Engineer: The target is prefoldin subunit 1, with this sequence: ICLTSLFFVTCRFILQSKGVIHNQLLEKQKIAEEKIKELEQRKSYLERSVKDAEDNIREMLMARRAQ

The starting design is an 81-residue minibinder: FPPALAAAARLGDPETALSLLRIAARSMIDELTEEIETLKRRLERGEDPIEEIDRIIEKVDRAEEGIERGLREVIRAILRA

Here is the predicted structure of the unmutated complex.
């Protein structure tokens, strides 16, 4: 039931190694999630920009025909 | 970028050029939507999709550039008519 200094050092080393590996995985996942959100935002902006441009061009074409 | 779009613009047919741009842009946006959803699923499974993300970023860059060029061609066709 006595904890030796060797046991204590070994337990701390194992816990530190798990914490480091877990933090590295969380960081990679967070970076990937942020990049995917950026891709979604760029896609949505592109989609809206195309629609707005089409509407404006269609109005210009209709105005030219009405003259 | 459909070569028919540039041909329609050169002939001064802006309605055809706009229709072709609309079709091409819709196809690109739909493809990007599906690829992004695939990235989300791979990430949820614990995969590392970083190479695929970089490739899709390049596709978005190309789509933005291509659509901008196509819009310029449609506008030029309108000004010629």
């Amino acid at each position: 039931i006595c904890l030796t200094s060797l046991f204590f050092v070994t337990c701390r080393f194992i816990l530190q190694s798990k914490g480091v590996i877990h933090n590295q995985l969380l960081e990679k996942q967070k970076i990937a999630e942020e990049k995917i959100k950026e891709l979604e935002q760029r896609k949505s902006y592109l989609e809206r920009s195309v629609k707005d441009a089409e509407d404006n061009i269609r109005e210009m074409l209709m105005a030219r025909r009405a003259q | 970028f459909p070569p028919a779009l540039a041909a329609a613009a050169r002939l001064g047919d802006p309605e055809t050029a706009l229709s072709l741009l609309r079709i091409a842009a819709r196809s690109m946006i739909d493809e990007l939507t599906e690829e992004i959803e695939t990235l989300k699923r791979r990430l949820e499974r614990g995969e590392d999709p970083i190479e695929e993300i970089d490739r899709i970023i390049e596709k978005v860059d190309r789509a933005e550039e291509g659509i901008e060029r196509g819009l310029r061609e449609v506008i030029r066709a309108i000004l010629r008519a």

Where do they meet?

Analyst: Every structure and binding outcome here is a computed prediction, not a measurement. The binder's second and third helices lie along a helical stretch of the target. That stretch offers a hydrophobic stripe, including Ile36, Leu39, Leu46, Val50, Ile57 and Leu61, bordered by charged residues such as Glu40, Arg42, Glu54 and Arg58.

Engineer: The first candidate edits the binder's third helix with Val60→Ala and Glu68→Arg. Val60 rests against target Arg42, while Glu68 has no lasting contact. What happens?

Analyst: Predicted binding is about the same, so the starting design remains the current lead. Ala60 only grazes target Leu39 and Arg42, and Arg68 finds no partner. Valine's extra bulk seems dispensable.

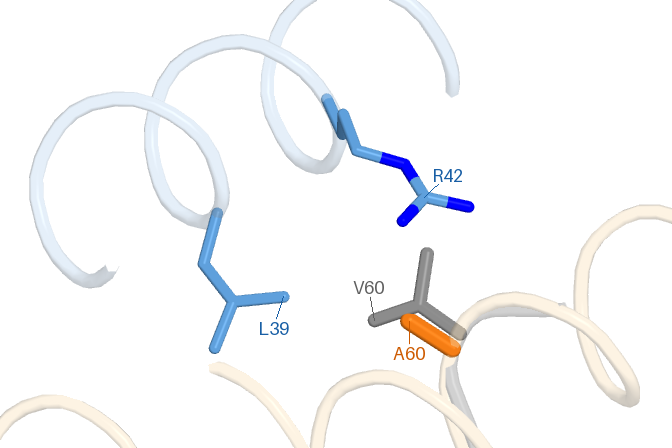
Val60→Ala beside target Leu39 and Arg42, with the old side chain gray, the new one orange and target residues blue. Each close-up shows one of several predicted models, with close polar atoms joined by dashes; the description keeps to bonds found in a majority of the models.

Engineer: What about Leu71→Met and Leu79→Asp, in the same helix? Leu71 sits against target Ala53, and Leu79 brushes target Arg64.

Analyst: The predicted effect is neutral, and neither edit is kept. Each new residue makes much the same contact as the old one, which probably explains the tie.

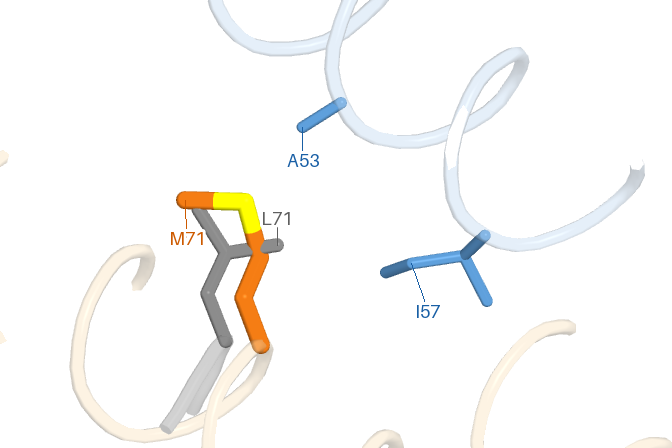
Leu71→Met with target Ala53 and Ile57.

Engineer: Next come Ile53→Gln and Ile57→Leu, also in the third helix. Ile53 touches target Ala32, Lys35 and Ile36, and binder Ile57 meets target Leu39.

Analyst: This candidate is predicted to bind more weakly and is dropped. Gln53 hydrogen-bonds to the backbone of target Ala32 but loses target Ile36, while Leu57 keeps target Leu39 and adds Arg42. A polar amide in a hydrophobic spot is the likelier cost, though the edits are not separated.

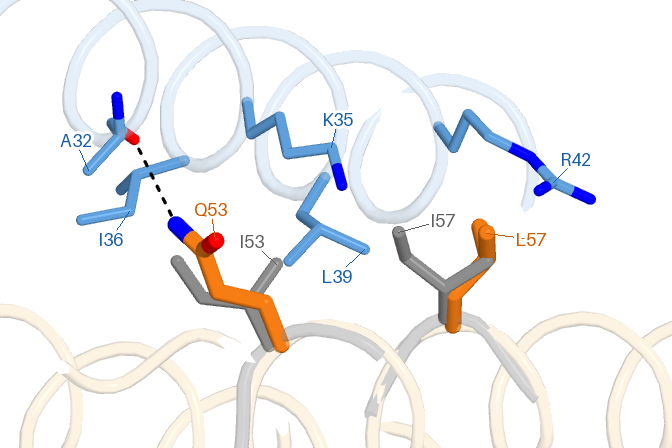
Ile53→Gln and Ile57→Leu among target Ala32, Lys35, Ile36, Leu39 and Arg42.

Engineer: And Lys40→Arg with Ile56→Phe? Lys40, in the second helix, lies on target Ile36 and forms a salt bridge with target Glu40. Ile56, in the third, contacts target Leu39.

Analyst: The predicted effect is negative, so the current lead stands. Arg40 retains the salt bridge but loses the packing, and Phe56 still meets target Leu39. The bulky ring may disturb the local fit, but either edit could contribute.

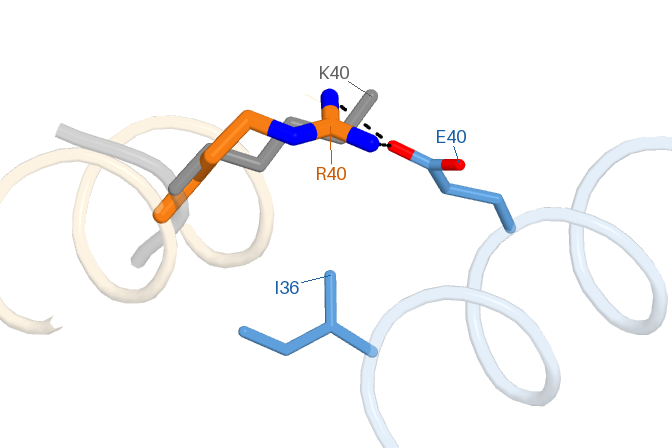
Lys40→Arg near target Ile36 and Glu40.

Engineer: How about Arg22→Asn and Leu71→Trp? Arg22, in the second helix, pairs with target Glu54 but sits near the like charge of target Arg58. Leu71 touches target Ala53.

Analyst: Predicted binding hardly moves, and both are set aside. Asn22 hydrogen-bonds to target Glu54, and Trp71 spreads over target Val50, Ala53 and Ile57. Losses elsewhere, including binder Glu64's contact with target Leu46, may offset the gains.

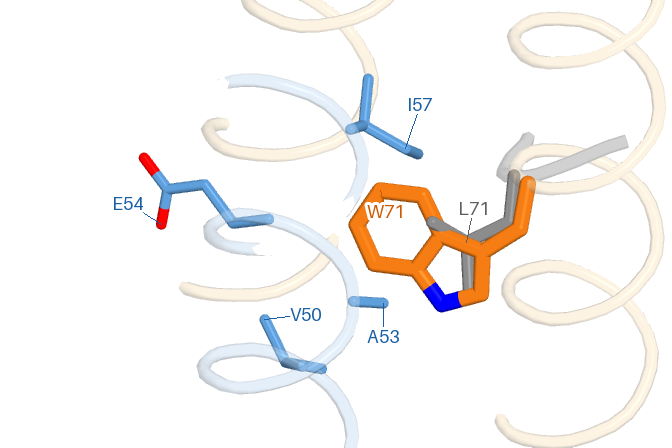
Leu71→Trp with target Val50, Ala53, Glu54 and Ile57.

Engineer: Consider Glu15→Asp and Val74→Asp. Glu15, early in the second helix, pairs with target Arg65, and Val74, in the third, rests on target Ile57.

Analyst: The pair is predicted to bind worse and is not kept. Asp15 preserves the salt bridge and touches target Leu61, but Asp74 has no stable contact. A carboxylate is a poor partner for isoleucine, so position 74 is the more plausible cause.

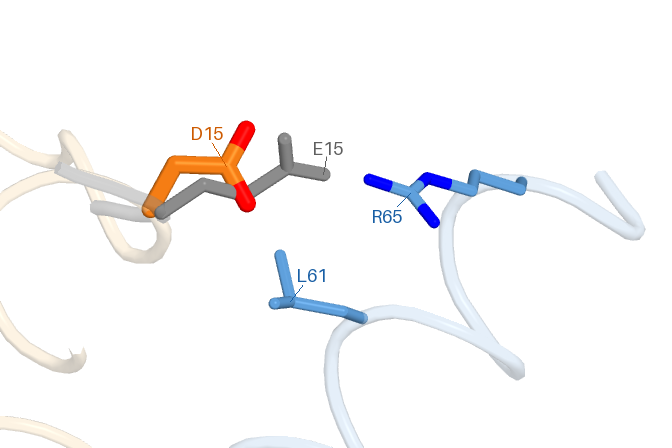
Glu15→Asp beside target Leu61 and Arg65.

Engineer: What do Lys40→Phe and Ile78→Asp do? Lys40 contacts target Ile36 and Glu40. Ile78, late in the third helix, lies against target Leu61 and Arg64, with a backbone hydrogen bond to the latter.

Analyst: This candidate is predicted to bind far more weakly and is discarded. It cannot be placed reliably on the target, so its contacts are unknown. Removing a salt bridge and putting a charge into a hydrophobic contact could both hurt.

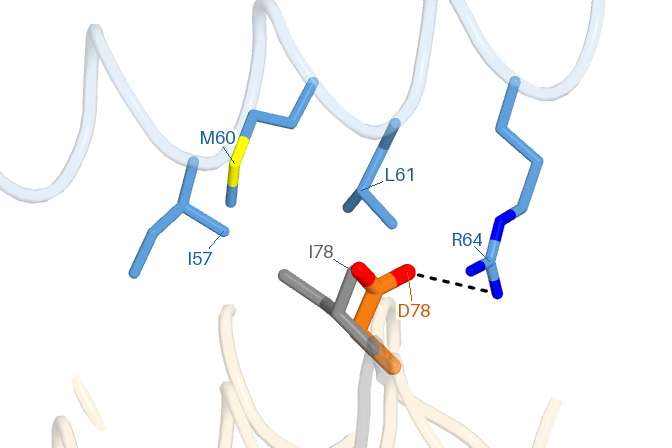
Ile78→Asp with target Ile57, Met60, Leu61 and Arg64.

Engineer: Now Glu15→Asp comes with Arg22→Ser. The old residues form salt bridges with target Arg65 and Glu54, respectively.

Analyst: This one is predicted to bind more tightly and becomes the current lead. Ser22 hydrogen-bonds to target Glu54, and Asp15 just skims target Leu61. Relief of repulsion from target Arg58 may help. However, Asn22 also removed that charge, alongside a different edit, without a net gain, so the credit is uncertain.

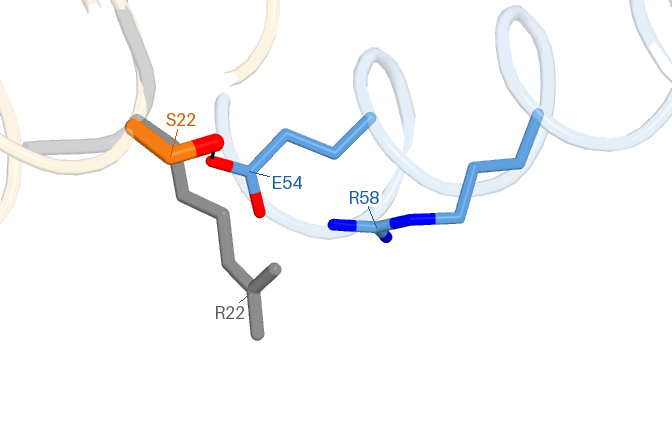
Arg22→Ser near target Glu54 and Arg58.

Engineer: What about Lys40→Arg with Ala81→Gln? Lys40 contacts target Ile36 and Glu40, and Ala81, at the binder's tail, brushes target Arg64.

Analyst: The predicted effect is positive, and both edits carry forward. Arg40 pairs with target Glu40 and this time stays against target Ile36, while binder Thr33 gains packing with target Lys43. Gln81 remains peripheral. These small shifts do not clearly explain the gain.

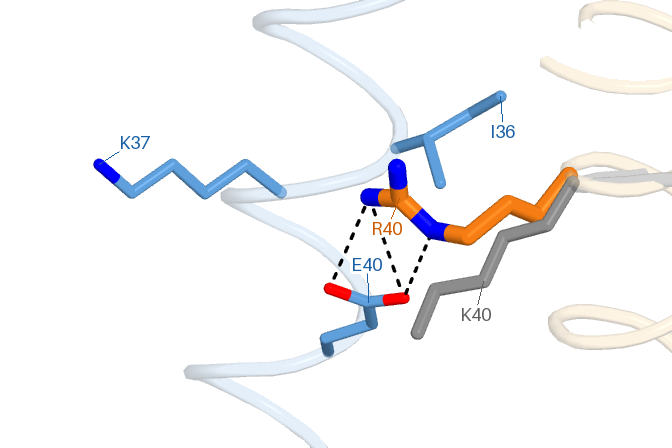
Lys40→Arg with target Ile36, Lys37 and Glu40.

Engineer: Take Leu32→Tyr and Leu39→Phe in the second helix. Leu32 grazes target Lys43, and binder Leu39 sits against target Ile36.

Analyst: The predicted effect is strongly negative, and the current lead is unchanged. No dependable bound arrangement emerges. The larger rings might crowd the interface or the binder's own core, but there are no contacts to confirm it.

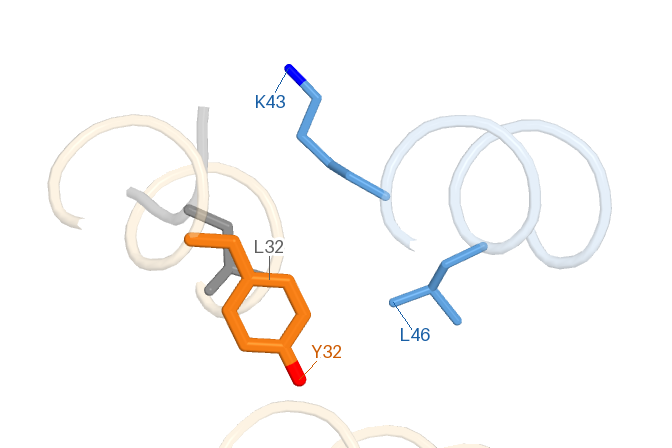
Leu32→Tyr beside target Lys43 and Leu46.

Engineer: And Arg40→Gln with Ile75→Pro? Arg40 engages target Ile36 and Glu40, while Ile75, in the third helix, lightly touches target Ile57.

Analyst: That candidate is predicted to bind worse, so neither edit stays. Gln40 keeps target Ile36 but trades the salt bridge for a hydrogen bond, and Pro75 meets target Met60. Both the lost charge pair and proline's tendency to disrupt helices are plausible causes.

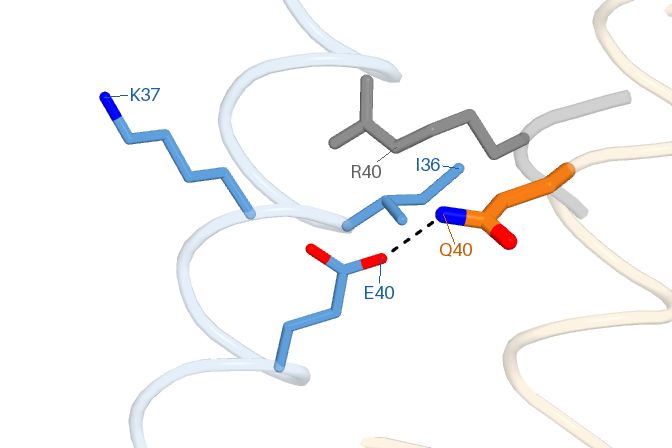
Arg40→Gln with target Ile36, Lys37 and Glu40.

Engineer: Next are Val60→Glu and Gln81→Tyr. Val60 now rests on target Leu39 and Arg42, and Gln81 skims target Arg64.

Analyst: The design is predicted to bind more weakly with them, and they are dropped. Glu60 gains a salt bridge with target Arg42, and Tyr81 a backbone hydrogen bond to target Arg64, but binder Ile57 loses target Leu39. Binder Asp61 and Glu64 already pair with that same Arg42, so another acid may mainly crowd negative charges together.

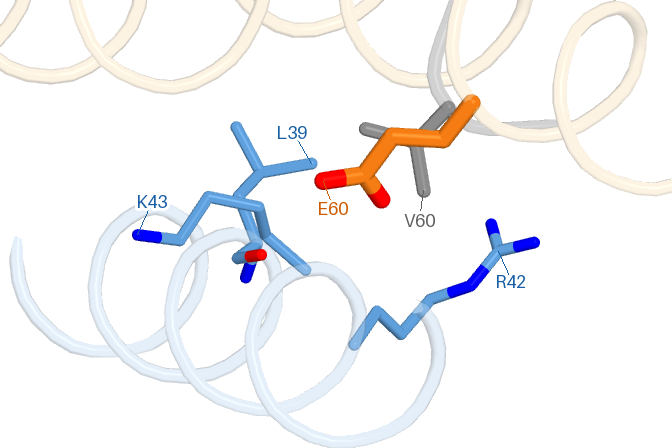
Val60→Glu among target Leu39, Arg42 and Lys43.

Engineer: How do Ser22→Lys and Glu64→Ile fare? Ser22 hydrogen-bonds to target Glu54. Glu64, in the third helix, pairs with target Arg42 and touches target Leu46.

Analyst: Their predicted effect is negative, so the current lead holds. Lys22 forms a salt bridge with target Glu54 but returns positive charge near target Arg58. Ile64 gives up both old contacts for target Tyr45. The repulsion, the lost pairing or both may be responsible.

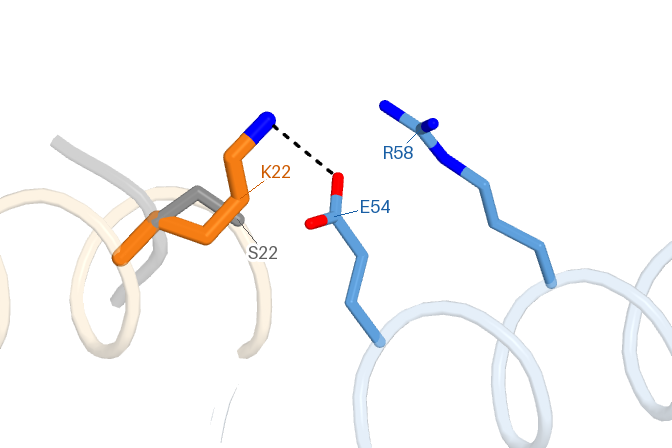
Ser22→Lys near target Glu54 and Arg58.

Engineer: What about Leu21→Trp in the second helix and Pro49→Val in the following loop? Neither old residue has a consistent target contact.

Analyst: This candidate is predicted to bind better and becomes the current lead. Trp21 covers target Val50, Ala53 and Glu54, while Val49 grazes target Ala32 and Ile36. Salt bridges also appear from binder Arg26 to target Glu54 and from binder Asp48 to target Lys28. The large ring probably reaches surface that leucine could not, though the loop edit may contribute too.

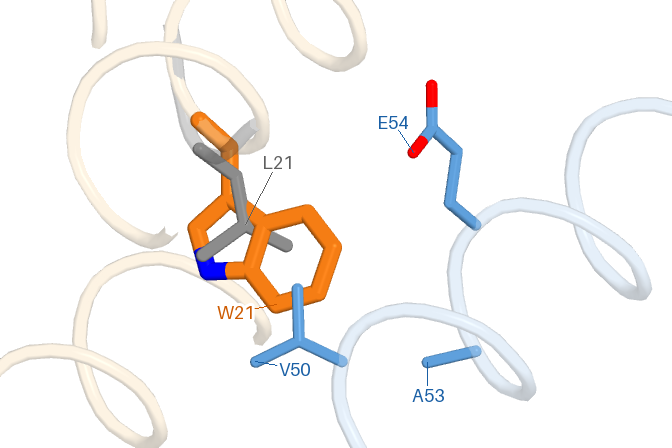
Leu21→Trp with target Val50, Ala53 and Glu54.

Engineer: Then Ile57→Thr with Val60→Ala? Both old residues touch target Leu39, and Val60 also meets target Arg42.

Analyst: Predicted binding is essentially level, and the edits are not adopted. Both smaller residues only brush target Leu39 and Arg42. The packing thins without an evident cost, which the contacts do not explain.

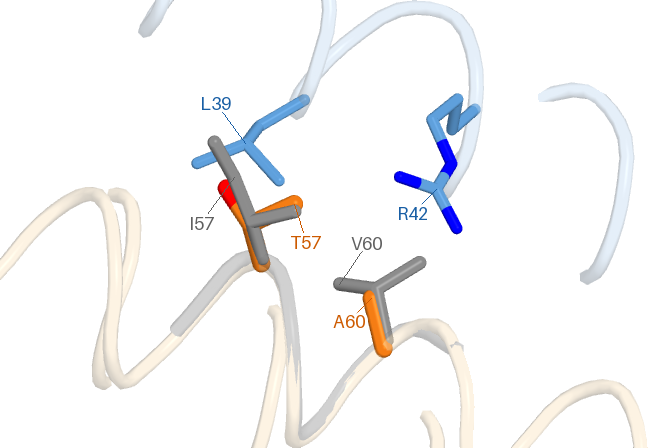
Val60→Ala and Ile57→Thr beside target Leu39 and Arg42.

Engineer: Consider Leu43→Asn and Glu65→Arg. Leu43, late in the second helix, contacts target Gln29, Ala32, Glu33 and Ile36. Glu65, in the third, has no steady partner on the target.

Analyst: The predicted effect is neutral, leaving the current lead in place. Asn43 still touches target Gln29 and Ile36 and adds backbone-mediated hydrogen bonds with that glutamine, perhaps making up for lost packing. Arg65 stays unengaged, and binder Arg40 loses a salt bridge with target Glu33.

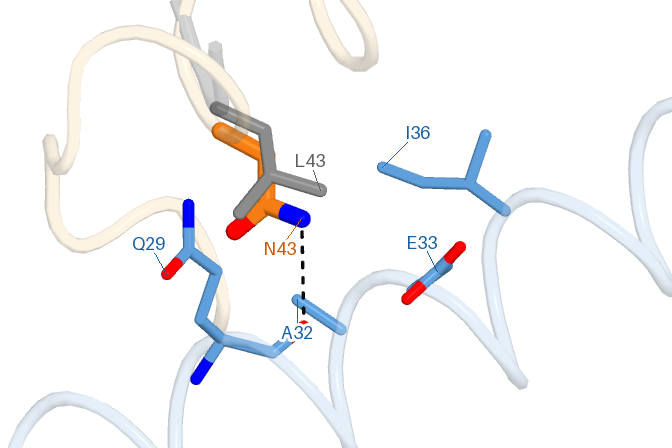
Leu43→Asn among target Gln29, Ala32, Glu33 and Ile36.

Engineer: What if Leu43→Asn, on that same patch, comes with Glu44→Ala? Neighboring Glu44 makes no lasting target contact.

Analyst: It is predicted to bind about as well as the current lead, which stays. Asn43 repeats its contacts, and Ala44 skims target Gln29. The two ties suggest that position 43 tolerates a polar residue able to hydrogen-bond.

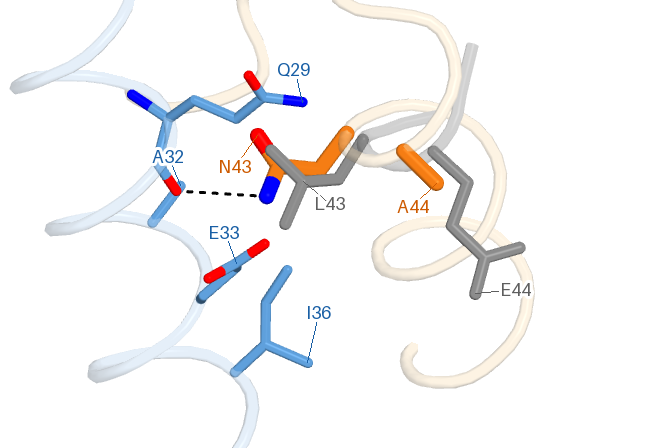
Leu43→Asn and Glu44→Ala with target Gln29, Ala32, Glu33 and Ile36.

Engineer: And Leu18→Phe with Val60→Ala? Leu18, in the second helix, lies against target Glu54, Ile57 and Arg58, and Val60 against target Leu39 and Arg42.

Analyst: There is no clear change in predicted binding, so neither is kept. Phe18 additionally reaches target Leu61, while Ala60 loosens its contacts. Since Ala60 also appears in other neutral candidates, the ring probably adds little.

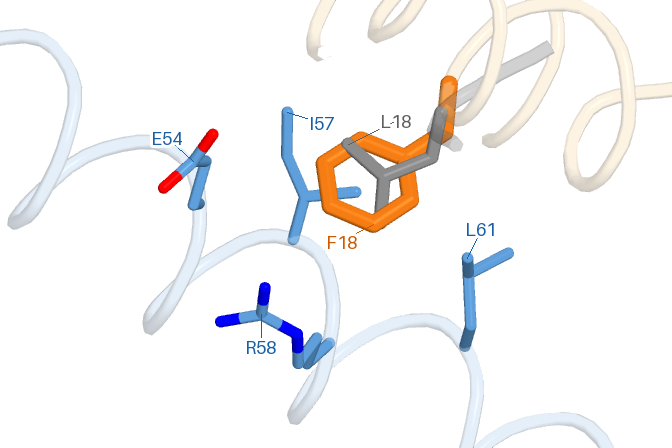
Leu18→Phe beside target Glu54, Ile57, Arg58 and Leu61.

Engineer: Which design comes out best overall?

Analyst: The one carrying Glu15→Asp, Leu21→Trp, Arg22→Ser, Lys40→Arg, Pro49→Val and Ala81→Gln. It is predicted to bind far more tightly than the start, with a confidently modelled interface. Its sequence is: FPPALAAAARLGDPDTALSLWSIAARSMIDELTEEIETLRRRLERGEDVIEEIDRIIEKVDRAEEGIERGLREVIRAILRQ

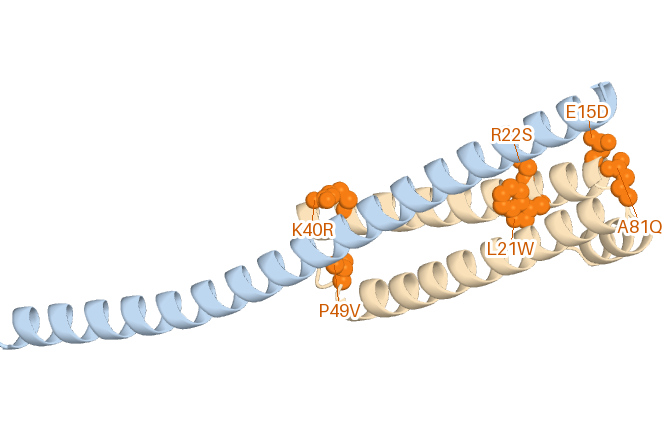
The whole final complex, with the target pale blue, the binder pale orange and side chains that differ from the start as orange spheres.

Engineer: So what does this target want from a binder?

Analyst: The predictions favor hydrophobic cover along the whole stripe. Binder Leu39 and Ile53 meet target Ile36, binder Ile36 and Ile56 meet target Leu39, and binder Ile29 and Ile67 meet target Leu46 and Val50. Farther along, binder Trp21 covers target Val50 and Ala53, binder Leu18 and Val74 meet target Ile57, and binder Ile78 meets target Met60.

Along the borders, they favor complementary charges: binder Arg40 for target Glu33 and Glu40, binder Asp61 and Glu64 for target Arg42, binder Asp48 for target Lys28, and binder Asp15 for target Arg65. Target Glu54 takes binder Arg26 and a small, neutral hydrogen-bonding residue at binder position 22.

Binder positions 43, 57 and 71 appear tolerant. The predictions lean against polar or acidic replacements at binder positions 53, 74 and 78, aromatic rings at 32, 39 and 56, positive charge at 22, an extra acid at 60, proline at 75, and losing the charge at 40 or 64. All these edits come in pairs, so each single-position preference remains an inference.